# Shaping an antibody Fv against a Cardiobacterium plasmid stabilisation system protein

Target sequence, possibly one domain of the protein: MYRIRWRNLATAALEDIAAYIAEDNYYAAMRMVGKIRSATDNMIAFMPWMFPADDNRPDLRICTLARPYLIYYRILEDEYTVEIIDIIHAARGSKR

Starting Fv: VH: QVQLVQSGAEVKKPGSSVKVSCKASGYTYTIDVAHWVRQAPGQGLEWMGWIFLVRGKAQYNEKFKGRVTITADKSTSTAYMELSSLRSEDTAVYYCAREDPDYDYWGQGTTVTVSS VL: DIQMTQSPSSLSASVGDRVTITCKASQNIDDILAWYQQKPGKAPKSLISSASTLNSGVPSRFSGSGSGTDFTLTISSLQPEDFATYFCQQLVKVPFTFGQGTKVEIK

Structure prediction before any mutation:
């Protein structure tokens, strides 16, 4: 399995997502965090090539397993590492 | 294995301040949320506030308005709680708690005694 | 703030008894409630999240039910290690308030 490395931007995005959801529902926030973590730790780390590349940034891949959030990552093959770059709400996607 | 280790017991005089630390060791989850909860002798649990360690953004129980400050150091995976203008009723055990999706972790507690 | 009221404040029971503890919220909290067990001199231990979800490693004799304002923790057959104080906590709105606790004592 590939090592997972989180860029500070991605970690901050995850915390912003959790804080936003927790204003209304703490357990919904924790479930969404868990869903995003499962996508990174159990799917991306195991099969990082299974998700499509971004049309505008072909070095980035987009995991859609944690809707409505998109997980942007890249594969550092020389390091056997996947780097989680950002997490963005699908309604606010690449256009922002 | 994740462990939360808090700083040691403290004896303080009224009007002073105390700062309690809570360090995580072992596997560190990507999201770092720390809660602070206190318990006076023979009393129930009282939520003091929480922080997201990376953002450093905290929310507080308004009961402690202006007296509690919760901070974090992401590089050492350590959360801090500082309580100022101590009173005898602040005598309590102070706990930190951190979360992952399937399990929560609690520190061992830090006894703070406020007496003349 | 959302007030959490537990009943009873204490109870005496024997090993094997069915124990029921209630928690009432001052306003609707949906199912956003946790239950904790605390033994003297130790940190609390999480038992149940989301009112009814048993946390990992917690014995199946523990169960939770309820939604809205009225919640129940049940121990179907009390064991010697279950003599402790139990707390509910709402996690819908800051401050995340606890109930006052219910002490379960040996009869």
């Amino acid at each position: 399995m590939y090592r997972i490395r989180w860029r500070n931007l991605a970690t901050a995005a995850l915390e912003d997502i959790a804080a936003y959801i927790a204003e209304d529902n703490y357990y919904a926030a924790m479930r969404m965090v868990g869903k995003i973590r499962s996508a990174t730790d159990n799917m991306i780390a195991f099969m990082p090539w299974m998700f499509p590349a971004d049309d505008n940034r072909p070095d980035l891949r987009i995991c859609t397993l944690a809707r409505p959030y998109l997980i942007y990552y890249r594969i550092l093959e020389d390091e056997y590492t996947v780097e989680i770059i950002d997490i963005i709400h699908a309604a606010r996607g690449s256009k922002r | 294995q994740v462990q939360l280790v808090q700083s040691g017991a403290e004896v303080k005089k009224p009007g002073s301040s105390v700062k309690v630390s809570c360090k995580a060791s072992g596997y560190t989850y990507t999201i770092d949320v720390a809660h602070w909860v206190r318990q006076a002798p023979g009393q129930g649990l009282e939520w003091m506030g929480w922080i997201f360690l990376v953002r450093g953004k905290a929310q507080y129980n308004e009961k402690f308005k202006g007296r509690v400050t919760i901070t974090a150091d992401k590089s050492t995976s350590t959360a801090y709680m500082e309580l100022s203008s101590l009173r005898s009723e602040d005598t309590a055990v102070y706990y930190c708690a951190r979360e992952d999706p399937d399990y929560d972790y609690w520190g061992q507690g830090t006894t703070v005694t406020v007496s003349s | 703030d959302i007030q959490m009221t537990q009943s009873p404040s204490s109870l005496s029971a024997s090993v094997g008894d069915r124990v029921t503890i209630t928690c009432k919220a001052s306003q609707n909290i949906d199912d956003i409630l946790a239950w904790y067990q605390q033994k003297p001199g130790k940190a609390p231990k999480s038992l149940i999240s989301s009112a009814s979800t048993l946390n990992s490693g917690v014995p199946s004799r523990f169960s939770g039910s309820g939604s809205g304002t009225d919640f129940t923790l049940t121990i179907s057959s009390l064991q010697p290690e279950d003599f402790a104080t139990y707390f509910c906590q709402q996690l819908v709105k800051v401050p995340f308030t606890f109930g006052q606790g219910t002490k379960v004592e040996i009869k």

## The site

The Fv sat on a mostly helical surface. VH covered target Glu15 and the alanines around it, while both chains met target Tyr26 and VL reached Tyr27. Numbering is sequential along each chain, and residues not marked VH or VL belong to the target.

All structures were computed, and each mutation's effect was inferred from a model's assessment of the interface, never measured. Each variant was compared with the parent, the best design up to that point.

## VH CDR2 and the VL edge

The first variant was VH Val54→Thr/Arg55→Ile. The valine had rested against Thr11, Ala12 and Glu15, and the arginine had touched Ala12 and Glu15 and formed a salt bridge with Asp16. The pair was predicted to be advantageous and became the parent. Threonine kept valine's contacts and added a hydrogen bond to Glu15, while isoleucine lay against Ala12, Glu15 and Asp16. Both retained backbone hydrogen bonds to Glu15, and VH Asp32 gained one. Fuller bonding around this carboxylate may have helped, though this variant alone could not apportion credit.

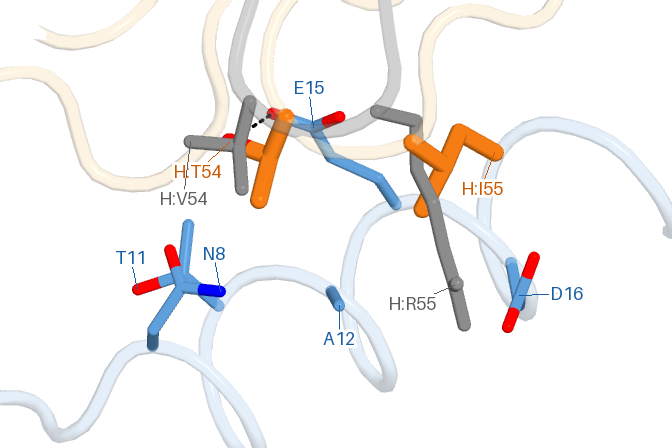
VH Val54→Thr/Arg55→Ile near Thr11, Ala12, Glu15 and Asp16, with old side chains gray, new ones orange and target residues blue. Only one of the repeated predictions is pictured each time, with dashes for its possible hydrogen bonds; some don't hold up in repeat predictions, and the text doesn't count them.

VL Asp31→Tyr replaced a CDR1 residue that only grazed Tyr27. The modelled interaction got weaker. The tyrosine made no more contact than the aspartate, leaving the loss unexplained.

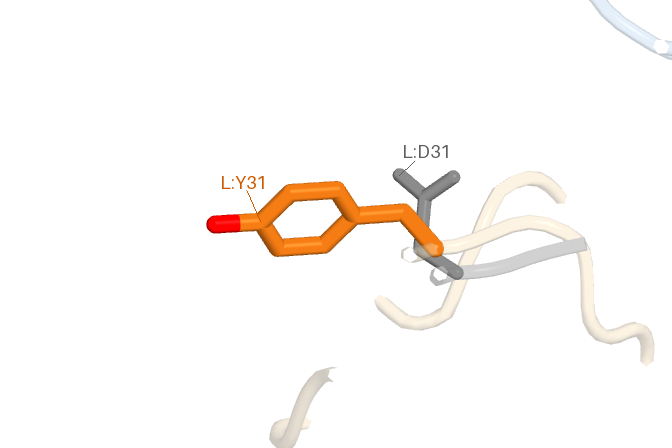
VL Asp31→Tyr, with no target residue near enough to draw.

VH Ile55→His changed the side chain lying over Ala12, Glu15 and Asp16. This variant was expected to be a weaker binder. Histidine still met both acids but lost Ala12, suggesting that a polar ring covered the alanine's methyl group less well.

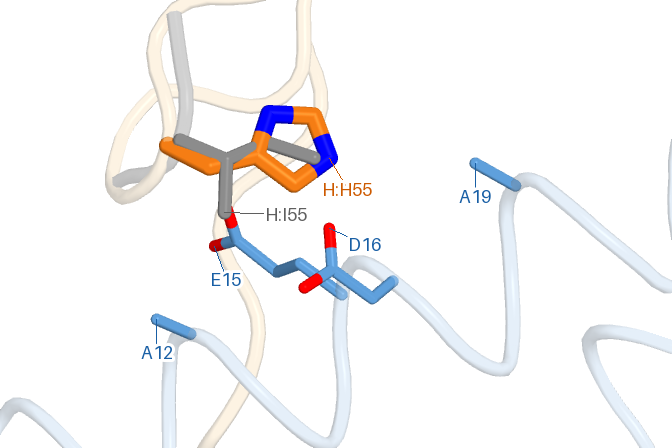
VH Ile55→His beside Ala12, Glu15, Asp16 and Ala19.

VH Thr54→Ala/VL Ser49→Asp altered both the threonine bonded to Glu15 and a framework serine touching Tyr27. The predicted loss was large, and the model could not place the Fv reliably. Removing the threonine's hydroxyl or putting a charge against the aromatic ring could each have been responsible.

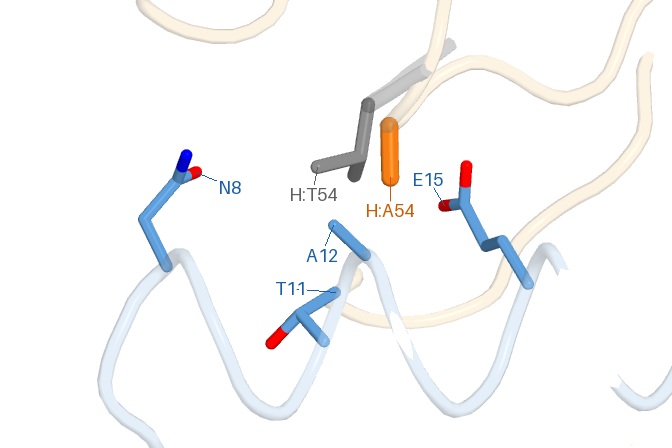
VH Thr54→Ala laid onto the parent's pose, near Asn8, Thr11, Ala12 and Glu15.

VH Thr54→Ser removed only a methyl group from the residue contacting Thr11, Ala12 and Glu15. It was predicted to be damaging. Serine preserved the hydrogen bonds to Glu15 but no longer reached Thr11 or Ala12, so the methyl probably supplied useful packing.

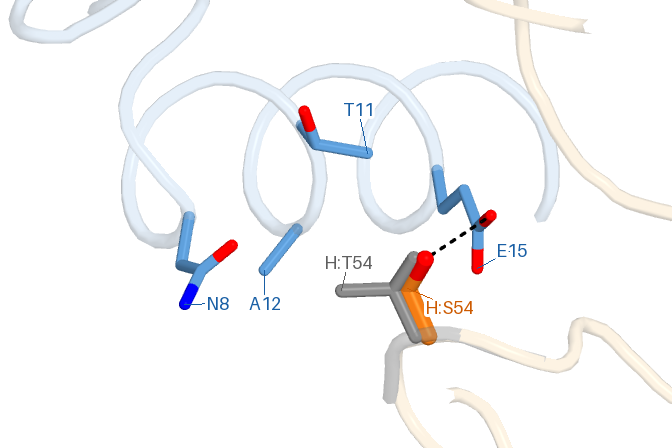
VH Thr54→Ser beside Asn8, Thr11, Ala12 and Glu15.

In VL CDR1, Ile32→Leu reshaped a side chain nestled against Asn25 and Tyr27. The result was a predicted loss. Leucine touched the same two residues, so the contacts offered no explanation.

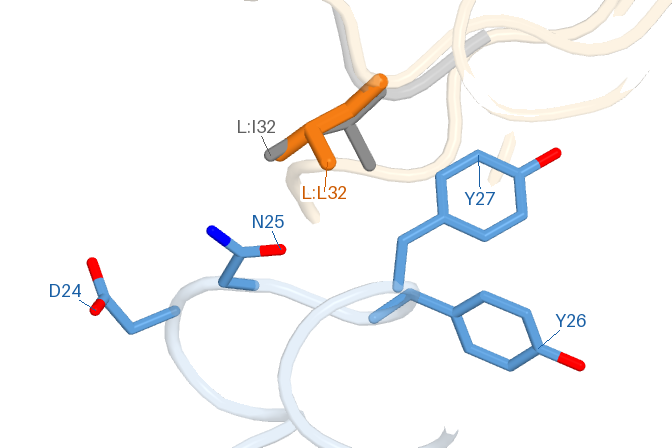
VL Ile32→Leu beside Asp24, Asn25, Tyr26 and Tyr27.

VL Ile32→Ser put a small polar group at that same position. It was predicted to be tolerated, with no clear change, and the parent stayed. Serine gave up the packing but hydrogen-bonded to Asn25, which may have compensated. Hydrophobic bulk appeared dispensable here.

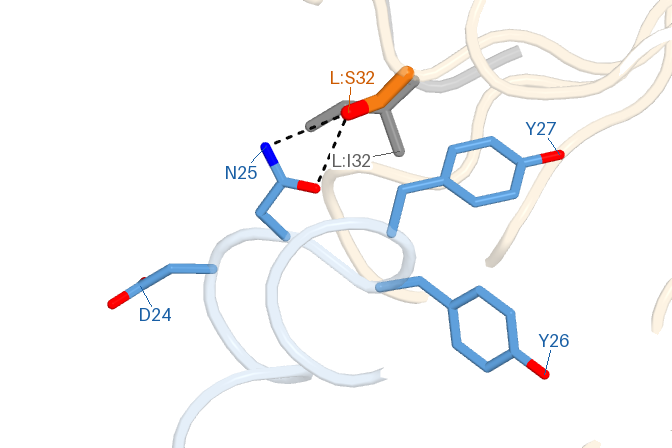
VL Ile32→Ser beside Asp24, Asn25, Tyr26 and Tyr27.

VH Ile55→Arg restored the starting residue over Ala12, Glu15 and Asp16 while keeping VH Thr54. The modelled interaction weakened. The salt bridge to Asp16 returned, but VH Ile31 lost Leu14 and Met30, and VH Asp32 lost its bond to Glu15. This isolated a benefit of isoleucine, whose compact shape perhaps let neighbouring CDR1 settle closer. Exposed salt bridges often contribute little because water competes for both charges.

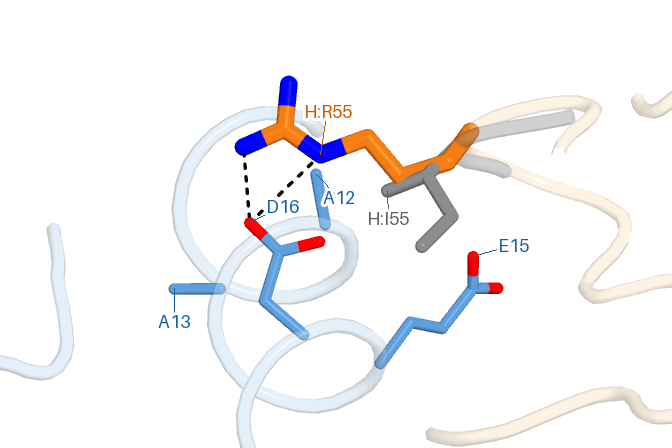
VH Ile55→Arg beside Ala12, Ala13, Glu15 and Asp16.

VH Phe52→Arg replaced the ring lying across Glu15, Ala18 and Ala19. A much weaker binder was expected, and no dependable binding arrangement emerged. Despite the nearby glutamate, a flexible charged chain was probably a poor cover for two alanines.

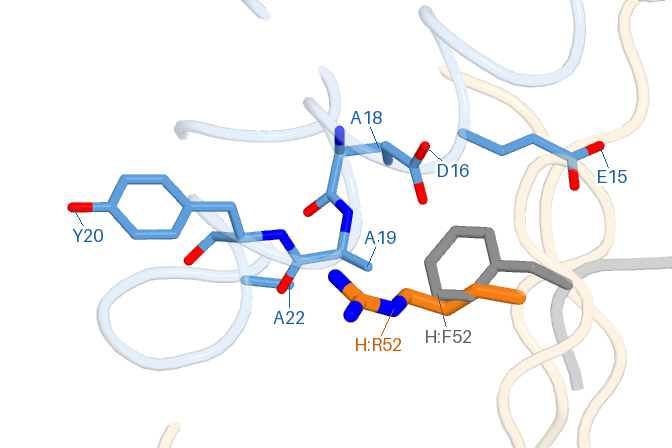
VH Phe52→Arg laid onto the parent's pose, near Glu15, Asp16, Ala18, Ala19, Tyr20 and Ala22.

VH Phe52→Ile exchanged the same ring for a branched aliphatic group. This too was predicted to be severely damaging, with the Fv's placement uncertain. Hydrophobicity alone seemed insufficient: alanines leave a shallow surface on a helix, which a broad, flat ring may fill best.

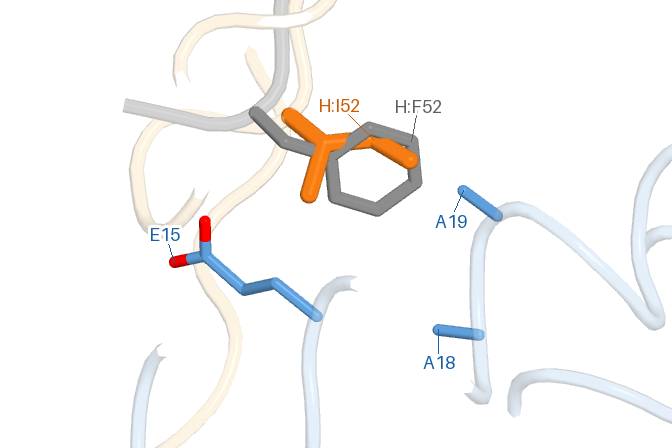
VH Phe52→Ile laid onto the parent's pose, near Glu15, Ala18 and Ala19.

## The loops around Glu15 and Tyr26

VH Leu53→Arg/Pro101→Phe changed a CDR2 leucine that scarcely reached Glu15 and a CDR3 proline resting on Val33 and Gly34. Together they gave a predicted loss. Arginine formed no salt bridge, and phenylalanine touched only Gly34. Losing Val33 or proline's rigidity may have mattered, but neither mutation was tested alone.

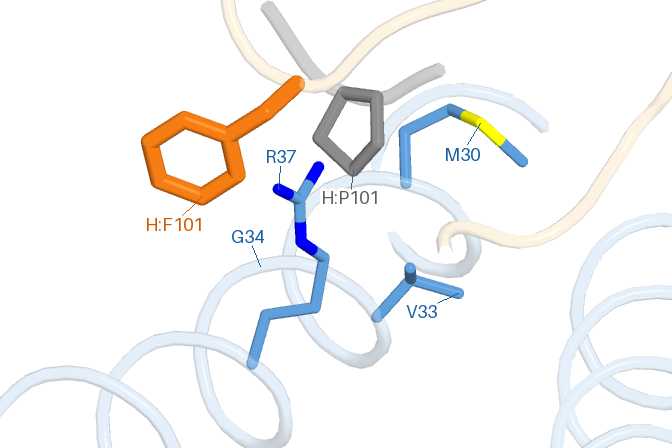
VH Pro101→Phe beside Met30, Val33, Gly34 and Arg37.

VH Asp32→Gln altered a CDR1 residue bonded to Glu15 through its backbone. The modelled interaction got stronger, and this variant became the parent. The backbone bond persisted, while VH Thr30 gained contact with Trp6 and VH Pro101 left Val33 and Gly34. Removing a negative charge near Glu15 plausibly relieved repulsion.

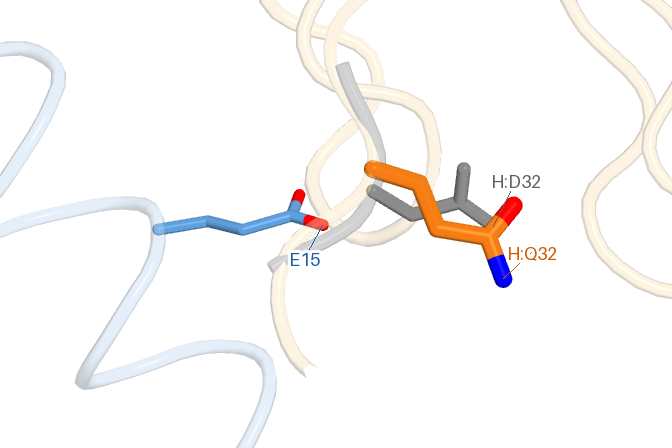
VH Asp32→Gln beside Glu15.

VH Leu53→Phe/VL Leu91→Val paired a residue at the fringe of Glu15 with one that touched Tyr26 and Tyr27 and shared a backbone hydrogen bond with Tyr26. The variant was expected to bind more weakly. Both positions kept their contacts, but the hydrogen bond from VH His35 to Tyr26 disappeared, as did packing of VH Ile31 on Met30 and VH Thr54 on Glu15. Either mutation might have shifted the Fv.

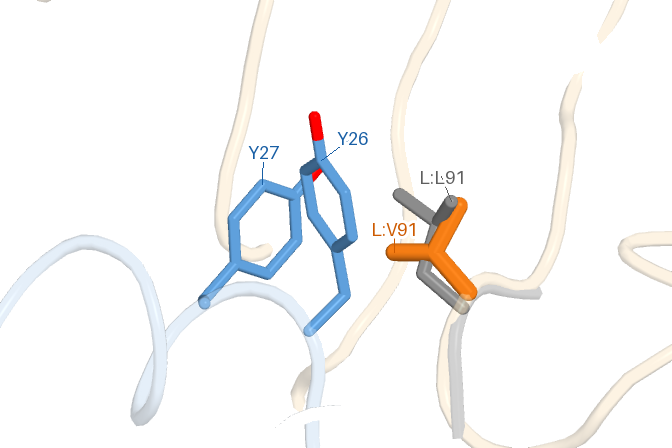
VL Leu91→Val beside Tyr26 and Tyr27.

In VL CDR3, Phe96→Leu shrank a side chain pressed against Tyr26. A predicted gain followed, and the mutation was carried forward. Leucine still touched Tyr26. Hydrogen bonds to Tyr27 appeared from VL Ser50 and the VL Leu91 backbone, and VH Phe52 reached Met30, although some VL packing on Asn25 and Tyr27 was lost. The smaller residue may have let the two tyrosines seat more favorably.

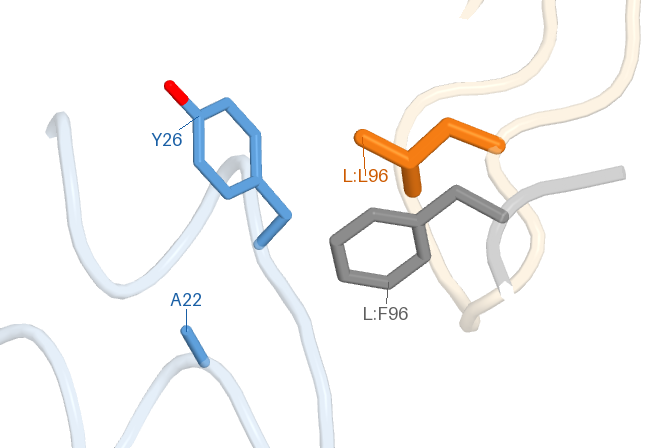
VL Phe96→Leu beside Ala22 and Tyr26.

VH Glu99→Asp shortened a CDR3 side chain that both hydrogen-bonded to Tyr26 and lay against it. This was predicted to be damaging. Aspartate kept the bond but lost the packing, and VH Ile31 lost Leu14 and Met30. Glutamate's extra methylene probably provided both reach and contact surface.

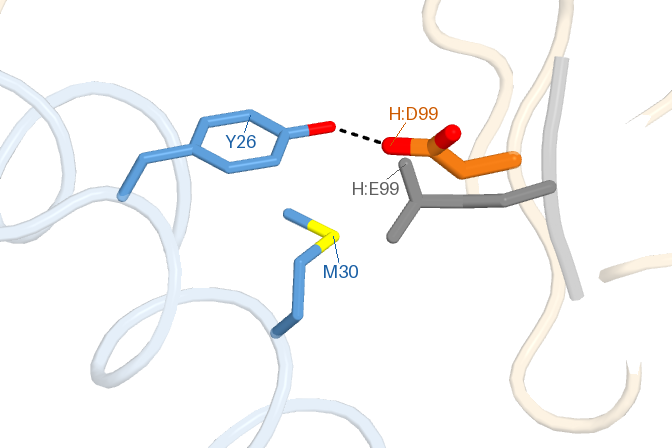
VH Glu99→Asp beside Tyr26 and Met30.

## VH CDR1 and the patch from Trp6 to Arg37

VH Ile31→Val trimmed a residue tucked among Leu14, Glu15, Met30 and Val33. The modelled interaction was essentially unchanged, and the parent was retained. Valine lost only Met30, suggesting that this particular contact contributed little.

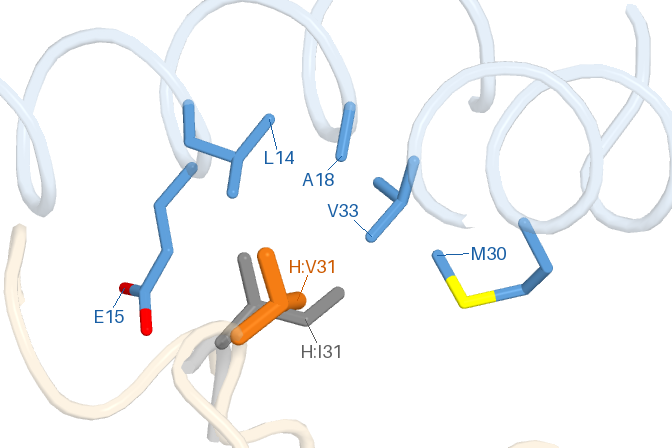
VH Ile31→Val beside Leu14, Glu15, Ala18, Met30 and Val33.

VH Thr30→Pro replaced a residue that touched Trp6, Leu14 and Arg37 and hydrogen-bonded to the arginine. The predicted loss was large. Proline kept all three neighbours but lost the bond, and VH Ile31 slipped off Met30. Proline lacks a hydroxyl and restricts the backbone, and either property could have hurt.

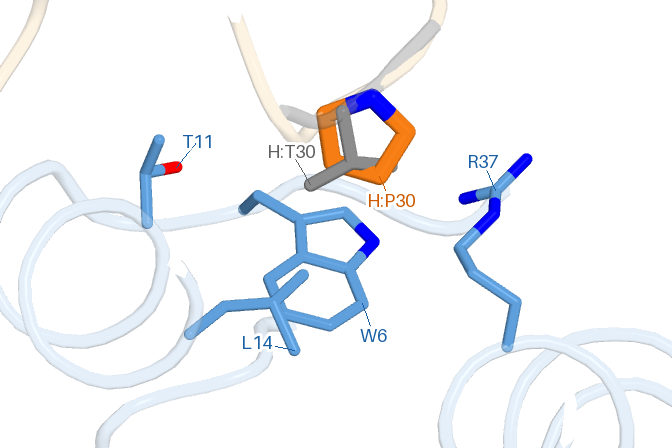
VH Thr30→Pro beside Trp6, Thr11, Leu14 and Arg37.

VH Tyr29→Leu/Thr30→Pro combined that mutation with replacement of a tyrosine lying on Val33 and Arg37. A weaker binder was expected, though the loss was smaller than with proline alone. The hydrogen bond to Arg37 was again absent, and leucine only brushed that residue. These contacts did not explain the milder result.

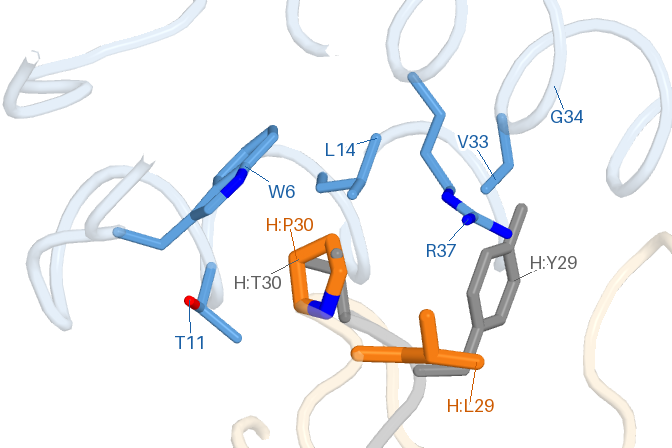
VH Tyr29→Leu/Thr30→Pro beside Trp6, Thr11, Leu14, Val33, Gly34 and Arg37.

## The whole interface

The best design carried VH Asp32→Gln/Val54→Thr/Arg55→Ile and VL Phe96→Leu. It was expected to be a much stronger binder than the starting Fv, and its interface was modelled with confidence.

Final Fv: VH: QVQLVQSGAEVKKPGSSVKVSCKASGYTYTIQVAHWVRQAPGQGLEWMGWIFLTIGKAQYNEKFKGRVTITADKSTSTAYMELSSLRSEDTAVYYCAREDPDYDYWGQGTTVTVSS VL: DIQMTQSPSSLSASVGDRVTITCKASQNIDDILAWYQQKPGKAPKSLISSASTLNSGVPSRFSGSGSGTDFTLTISSLQPEDFATYFCQQLVKVPLTFGQGTKVEIK

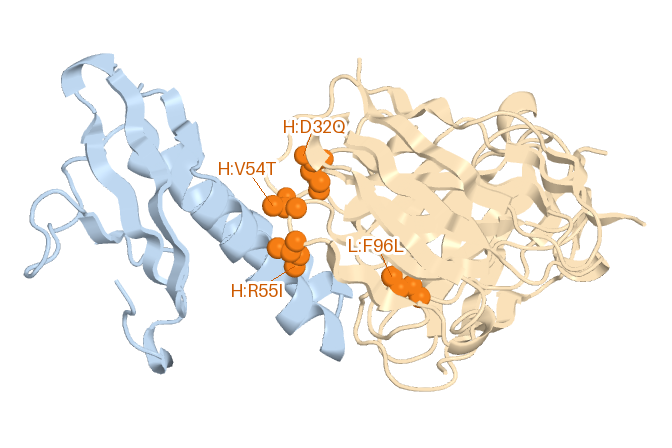
The final complex, with the target pale blue, the Fv pale orange and side chains differing from the start as orange spheres.

Around Glu15, the predictions favored backbone hydrogen bonds from VH 32, 54 and 55, with close packing on the surrounding helix. That meant an aromatic ring at VH 52, threonine's hydroxyl and methyl at VH 54, a compact hydrophobic residue at VH 55, and neutral glutamine over aspartate at VH 32.

Tyr26 was the other centre, held by VH His35, Trp50 and Glu99. Here the predictions favored the full length of glutamate at VH 99 and leucine over phenylalanine at VL 96. Toward Arg37, they favored a residue able to hydrogen-bond at VH 30, while VH 31 accepted isoleucine or valine.

The changes to avoid, by these predictions, were replacing the VH 52 ring with arginine or isoleucine, putting proline at VH 30, shortening VH 54 or 99, and trading isoleucine at VH 55 for a salt bridge to Asp16.